Scientist: The binder covers a patch of a protein-tyrosine-phosphatase from Pseudomonadota, where two helices lie beside loops carrying acidic and aromatic side chains.

The target sequence is: MSAQIVLPEDRPLRVLFVCTGNICRSPTAEAVARRLFAAAGLDGRVEFDSAGTHGYHVGEAPDPRAMAFAAKHGYDLSGLRARRVEVDDFARFDLLLAMDRGHHAQMLAMCPTERAHRVAMFTGFADEVADRDVPDPYYGGEDGFREVLDLCERGVRGLLGTVETGR

The starting design, a 69-residue minibinder, is: QLSERLRRLREELAEAAREAIRRGRRSLFREAFFRISMEFLASIPSEEETDQLFAMMRDFDERIARALQ

Predicted complex (target, then binder):
């Protein structure tokens, strides 16, 4: 039997998305996840948050290009604010999803050993793009923000499918 | 070359950037950009036009960051 995600009966499953600054990639994944899980009738059963490996943008809203592009596609990032990942997050979240291999290594370096199994690559949930990095769109144009959104949608749909299969 | 609409948006963003610097609040520019870009994107612009608008965001936002450092 392969491992599956089983939703807790008496509390929500908690999922954290992690990138560098928490203004482009991880807040996009969070907003996509909130919307797609709500559409599947799973709001309240899974809770989402995002954080950054660095504190450059703590307290800031997401990058406005990311917000505008996501909103065009029906995803609302406007209420999200950047924060730094903390050691306590490995206790608070059931699953911590790295947007790229650097974030993955950084989380494992700070993660208590008994909780390392909670840390994974976000794209590992999307078969066709498994373990690919979600690229940093900051210095790109529309293509960069489109690629981030596409990968977030694929990864979240994969996560949703994993949860639905385990039910 | 910027269209007339994009030239007007650039002027509006430049004023927002000056206001953000005057008030020491980078977020004022980012909020203005978000509002302007939502209206612009609703008109279904070309990829080139979107790239031009997004470049304006990066350019002004970086100027504001330097001014407020």

How are the candidates judged?

Colleague: The structures are predicted, and the binding verdicts are computed from them rather than measured. Each candidate is made from the current lead and compared with it, beginning with the starting design.

Scientist: Does predicted binding go down after the binder's Thr50Ile mutation?

Colleague: Yes, steeply. Thr50, in binder helix 3, rests against target Glu142, and with isoleucine there is no reliable model of the complex. A small polar side chain may suit that charged neighbour better than a larger, purely hydrophobic one.

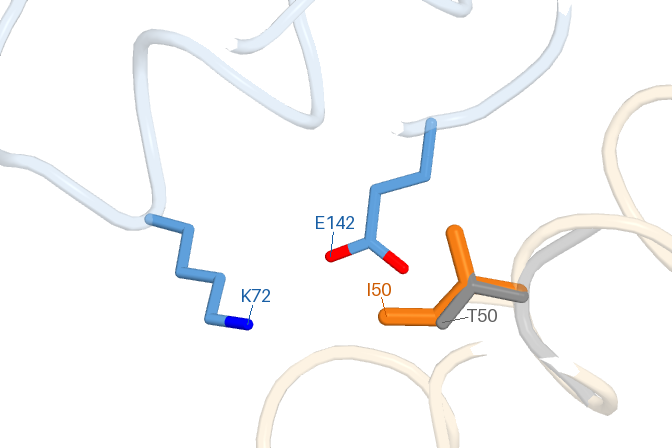
Thr50Ile near target Lys72 and Glu142, with the old side chain gray, the new one orange and target residues blue. These views use one predicted model apiece and draw its polar contacts as dashes; the text goes by what most predictions agree on, which may be fewer bonds.

Scientist: Tell me plainly whether Arg30Lys/Leu41Arg helps or harms binding.

Colleague: It harms predicted binding badly. In binder helix 2, Arg30 forms a salt bridge with target Glu60 and touches Pro64, while Leu41 covers target Ala68. The candidate cannot be placed with confidence. Lysine's shorter reach or a new charge against alanine could be responsible, but the two effects cannot be separated.

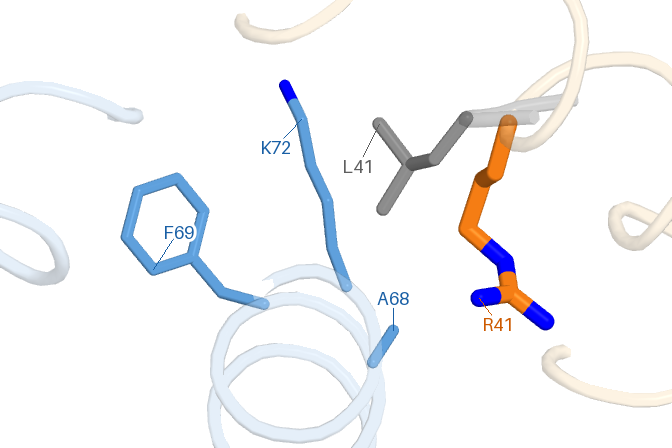
Leu41Arg beside target Ala68, Phe69 and Lys72.

Scientist: Is Leu41Trp/Glu47Lys harmful or helpful?

Colleague: Very harmful, the prediction says. Binder Leu41 meets target Ala68, and Glu47, in helix 3, lies against target Glu142, close to Asp143. Lysine looks attractive beside those acids, yet no dependable complex emerges. The bulky tryptophan may crowd the target helix, though either mutation could be at fault.

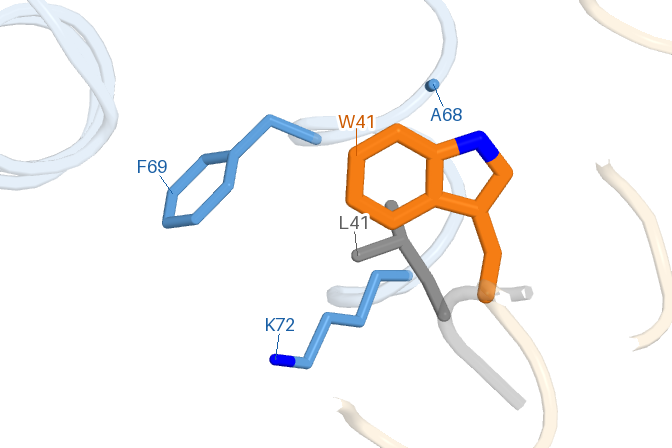
Leu41Trp beside target Ala68, Phe69 and Lys72.

Scientist: Does binding drop with Phe34Leu?

Colleague: Yes, a large drop is predicted. From binder helix 2, Phe34 covers target Met67 and Ala68. Leucine is also hydrophobic, but leaves the binder's position uncertain, which suggests that this patch prefers the broader aromatic ring.

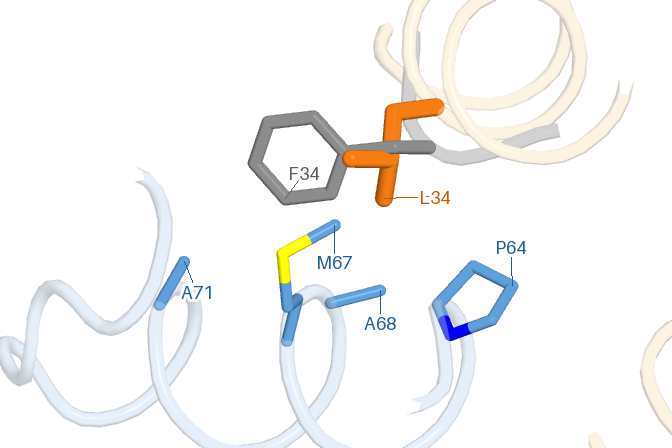
Phe34Leu with target Pro64, Met67, Ala68 and Ala71.

Scientist: Does Glu47Asn help or harm?

Colleague: It harms modelled binding severely. Asparagine removes a negative charge near target Asp143, which ought to ease repulsion, but the candidate has no convincing bound arrangement. Perhaps the shorter side chain cannot reproduce glutamate's packing against target Glu142.

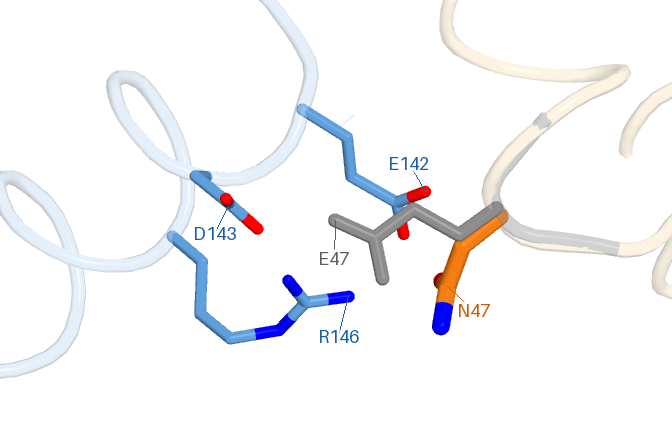
Glu47Asn with target Glu142, Asp143 and Arg146.

Scientist: Is Ser37Tyr harmful or helpful?

Colleague: Strongly harmful, by the prediction. Ser37 in binder helix 2 only grazes target Ala68, and the tyrosine version finds no reliable fit. A light contact need not mean spare room, and the large ring probably crowds the facing helices.

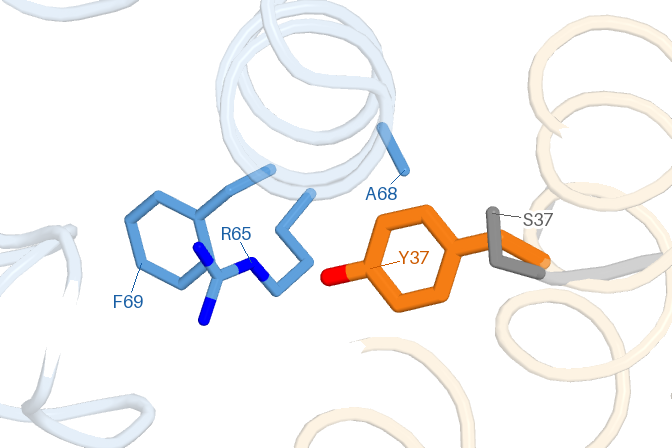
Ser37Tyr with target Arg65, Ala68 and Phe69.

Scientist: After Glu62Gln, does binding go down?

Colleague: Yes, it is expected to fall. Glu62 in binder helix 3 hydrogen-bonds to target Tyr138, whereas the glutamine candidate's placement is uncertain. The shapes are similar, but a neutral amide may accept that bond less well than a carboxylate.

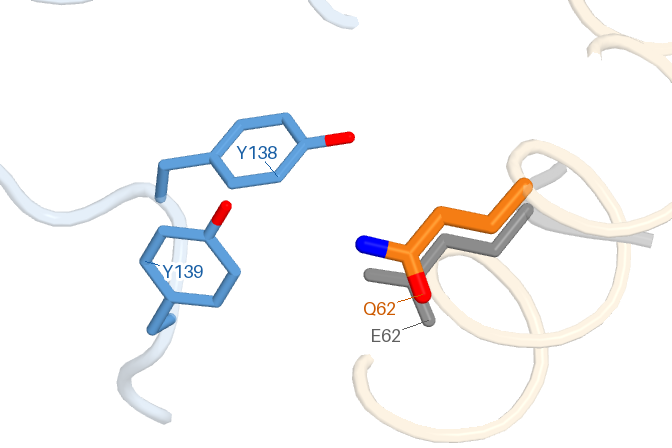
Glu62Gln near target Tyr138 and Tyr139.

Scientist: Tell me whether Phe33Asp helps or harms.

Colleague: It greatly harms computed binding. Phe33 in binder helix 2 lies over target Pro64 and Arg65, and with aspartate no trustworthy interface appears. An acid near arginine sounds appealing, but apparently cannot replace the ring's packing.

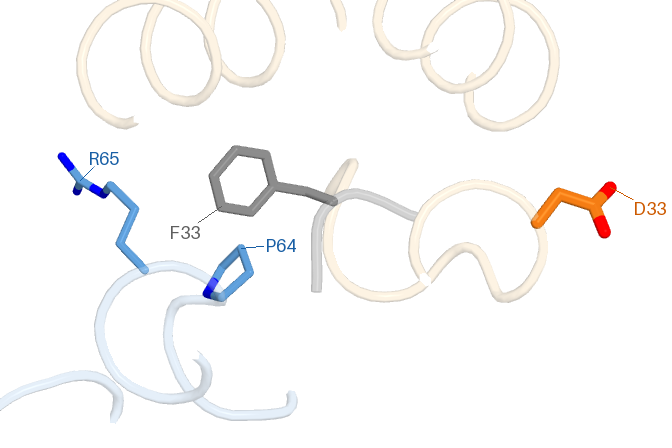
Phe33Asp beside target Pro64 and Arg65.

Scientist: And is Phe33Asn harmful or helpful?

Colleague: Very harmful in the model, again without a settled position on the target. Asparagine is neutral, so charge alone cannot explain both results. The likelier cause is losing a broad nonpolar surface against target Pro64 and Arg65.

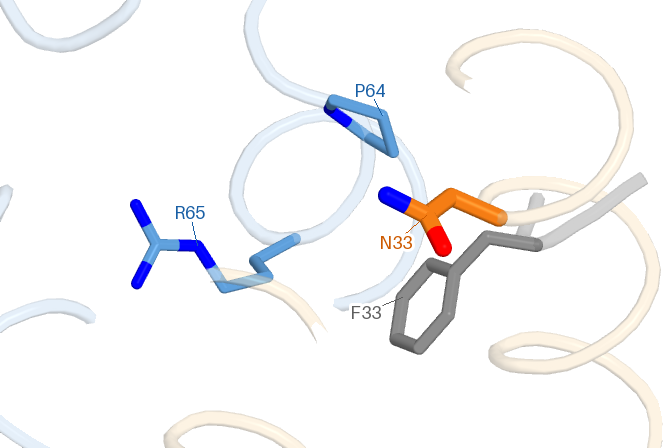
Phe33Asn beside target Pro64 and Arg65.

Scientist: Does Arg58Lys lower binding?

Colleague: Yes, predicted binding falls sharply. Arg58 in binder helix 3 leans on target Tyr138, despite the positive target Arg65 nearby. Lysine keeps the charge but yields no dependable complex. Arginine's flat guanidinium group may be what suits the tyrosine ring.

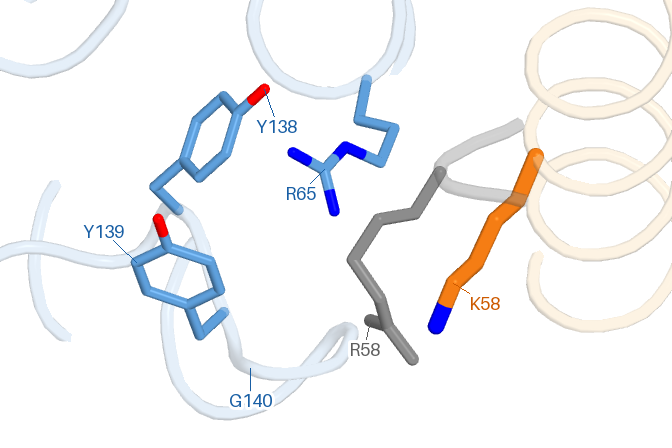
Arg58Lys with target Arg65, Tyr138, Tyr139 and Gly140.

Scientist: Put plainly, does Ile44Asp help or harm?

Colleague: It helps predicted binding a great deal. Ile44, in the loop between binder helices 2 and 3, has no consistent target contact. Aspartate makes a salt bridge with target Lys72, and that added charge pairing probably explains the gain. This candidate replaces the starting design as the current lead.

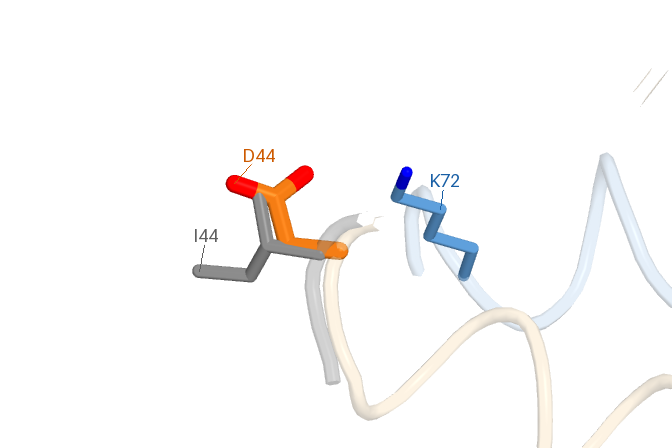
Ile44Asp near target Lys72.

Scientist: Is Phe54Tyr harmful or helpful?

Colleague: Highly harmful, according to the model. Phe54 in binder helix 3 nestles among target Arg65, Glu142 and Phe145. Tyrosine adds only a hydroxyl, yet the binder's placement becomes unreliable. The site may have little tolerance for extra bulk or polarity.

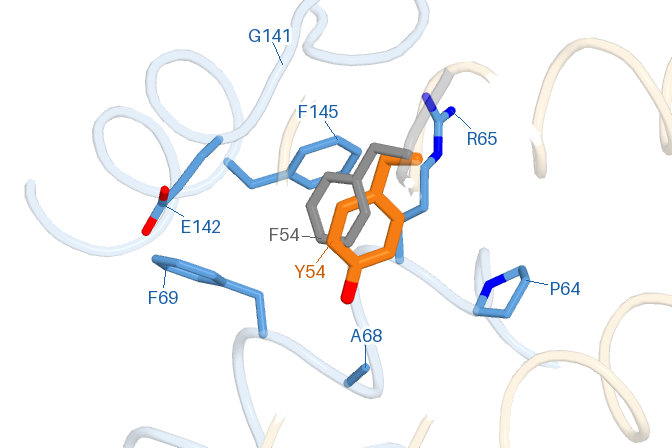
Phe54Tyr among target Arg65, Phe69, Glu142 and Phe145.

Scientist: Does binding decline after Arg30Ile?

Colleague: Yes, computed binding declines. In the current lead, binder Arg30 touches target Pro64 without the Glu60 bridge, and isoleucine keeps that contact. Elsewhere, binder Arg26 gains a salt bridge to target Glu60 and Thr50 a hydrogen bond to target Glu142, while Glu62 loses its bond to target Tyr138. These mixed changes do not clearly explain the decline.

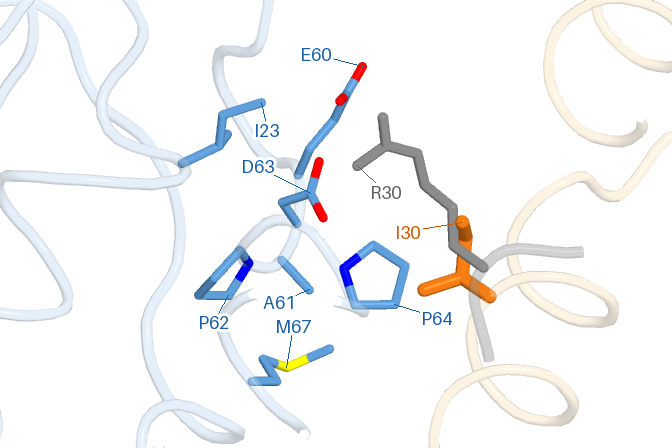
Arg30Ile with target Glu60, Asp63, Pro64 and Met67.

Scientist: Tell me whether Phe34Leu/Phe54Trp helps or harms.

Colleague: It harms predicted binding heavily. Leu34 still meets target Met67 and Ala68, and Trp54 keeps the old ring's partners while adding target Phe69 and Gly141. However, binder Asp44 loses its bridge to target Lys72. The larger ring may shift the binder, but Phe34Leu was already damaging alone, so tryptophan cannot be singled out.

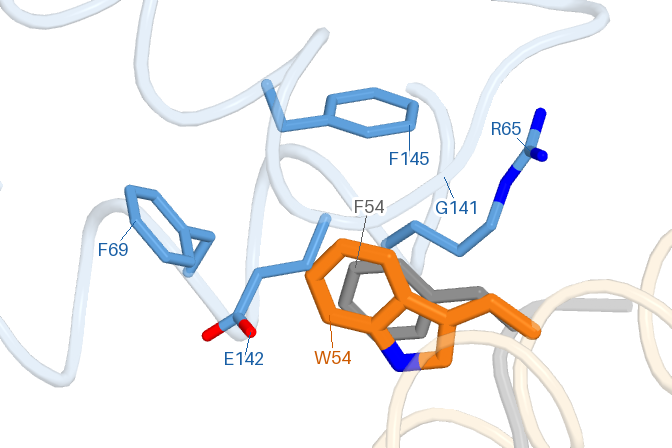
Phe54Trp among target Arg65, Phe69, Gly141, Glu142 and Phe145.

Scientist: Is Met57Phe harmful or helpful?

Colleague: Helpful, the prediction says. Met57 in binder helix 3 contacts target Pro64 and Arg65. Phenylalanine keeps both and also reaches target Asp63, so a rigid, flat ring seems to cover this stretch better than a flexible chain. The current lead now carries Ile44Asp/Met57Phe.

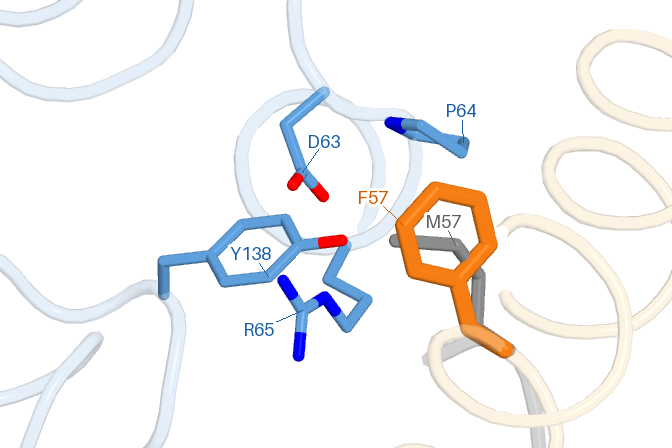
Met57Phe with target Asp63, Pro64, Arg65 and Tyr138.

Scientist: With Glu47Tyr/Phe54Asp, does binding go down?

Colleague: Yes, far down in the model, which offers no reliable interface. Binder Glu47 normally lies against target Glu142, and Phe54 against target Arg65, Glu142 and Phe145. Aspartate removes the ring and brings an acid near Glu142, a plausible cause, although the mutation at 47 may contribute.

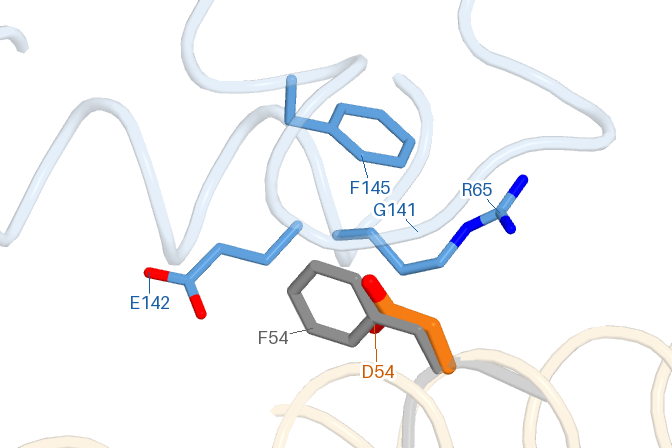
Phe54Asp among target Arg65, Gly141, Glu142 and Phe145.

Scientist: Does Phe54Tyr/Glu62Tyr help or harm?

Colleague: It harms expected binding. This time Tyr54 stays against target Arg65, Glu142 and Phe145, and adds Gly141. Binder Glu62 only brushes target Tyr138 and Tyr139 in the current lead, and Tyr62 has no lasting contact, while binder Asp61 gains a hydrogen bond to Tyr138. The earlier Phe54Tyr result makes that hydroxyl a suspect, but the contacts do not settle it.

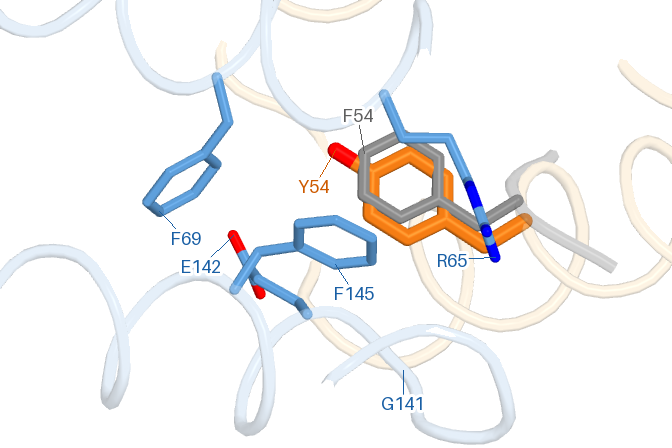
Phe54Tyr with target Arg65, Phe69, Gly141, Glu142 and Phe145.

Scientist: Is Ser37Ala/Ser46Lys harmful or helpful?

Colleague: Helpful, as modelled. Ala37 skims target Ala68 just as serine did. In the binder loop, Ser46 grazes target Glu142, whereas Lys46 has no steady partner, and binder Thr50 gains a hydrogen bond to Glu142. Alanine may stabilize helix 2, and lysine may complement the acidic surface from a distance, but neither can be credited alone. Both join the current lead.

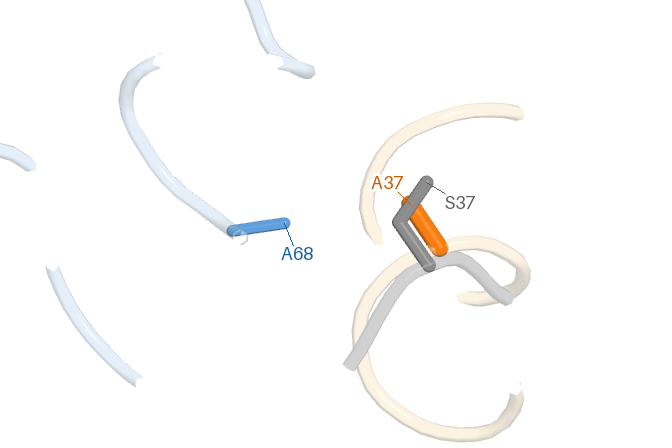
Ser37Ala beside target Ala68.

Scientist: Does binding fall after Arg58Phe?

Colleague: Yes, a steep fall is predicted. Binder Arg58 now lies against target Tyr138 and Tyr139 and hydrogen-bonds to the Gly140 backbone. Phenylalanine removes the like charge near target Arg65, but cannot donate that bond, and the complex becomes uncertain. Together with the lysine result, this suggests that both arginine's shape and its hydrogen bonding matter.

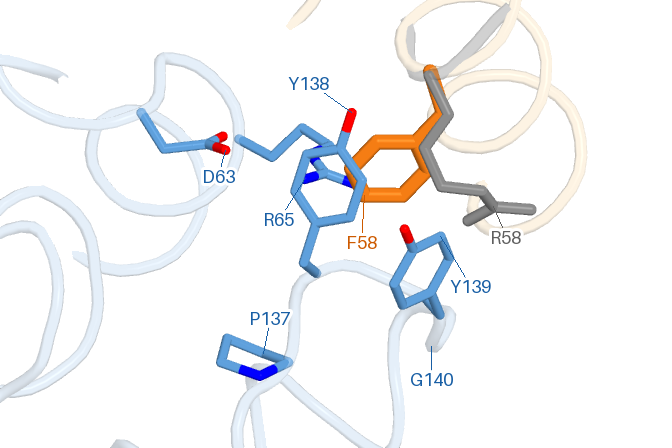
Arg58Phe with target Arg65, Tyr138, Tyr139 and Gly140.

Scientist: Which design comes out best overall?

Colleague: The one carrying Ser37Ala/Ile44Asp/Ser46Lys/Met57Phe. It is predicted to bind far better than the starting design, and its interface is modelled with confidence.

Its sequence is: QLSERLRRLREELAEAAREAIRRGRRSLFREAFFRIAMEFLASDPKEEETDQLFAMFRDFDERIARALQ

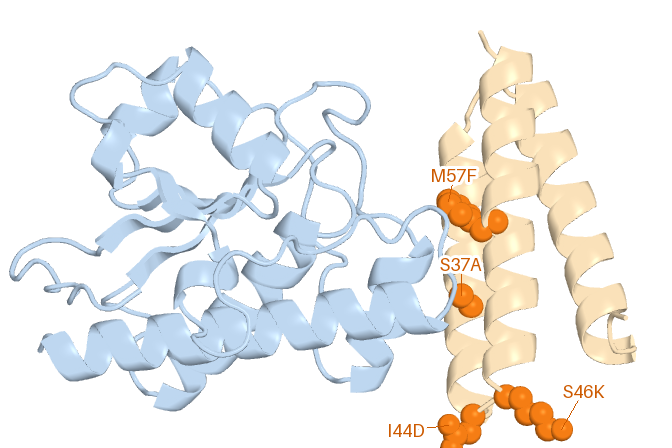
The whole final complex, with the target pale blue, the binder pale orange and the side chains that differ from the start as orange spheres.

Scientist: So what does this target want from a binder?

Colleague: The predictions favor a core of phenylalanines. Binder Phe33 and Phe57 cover target Pro64 and Arg65, Phe34 covers target Pro64, Met67 and Ala68, and Phe54 meets target Arg65 and Phe145. Binder Met38 and Leu41 add hydrophobic packing around target Ala68, with a small residue at binder position 37.

Around that core, they favor specific polar partners. Binder Asp44 pairs with target Lys72, Arg30 with target Glu60, and Glu62 with target Tyr138, while Arg58 lies along the target loop from Tyr138 to Gly140. Binder Glu47, Thr50 and Asp51 gather around target Glu142, the last bonding to its backbone.

They argue against small polar residues at binder position 33, leucine at 34, a bulky ring at 37, isoleucine at 30 or 50, and replacing Phe54. Even conservative swaps such as Arg58Lys and Glu62Gln weaken predicted binding. Glu47 and Arg58 look worth keeping despite the like charges nearby, probably because their contacts outweigh the repulsion.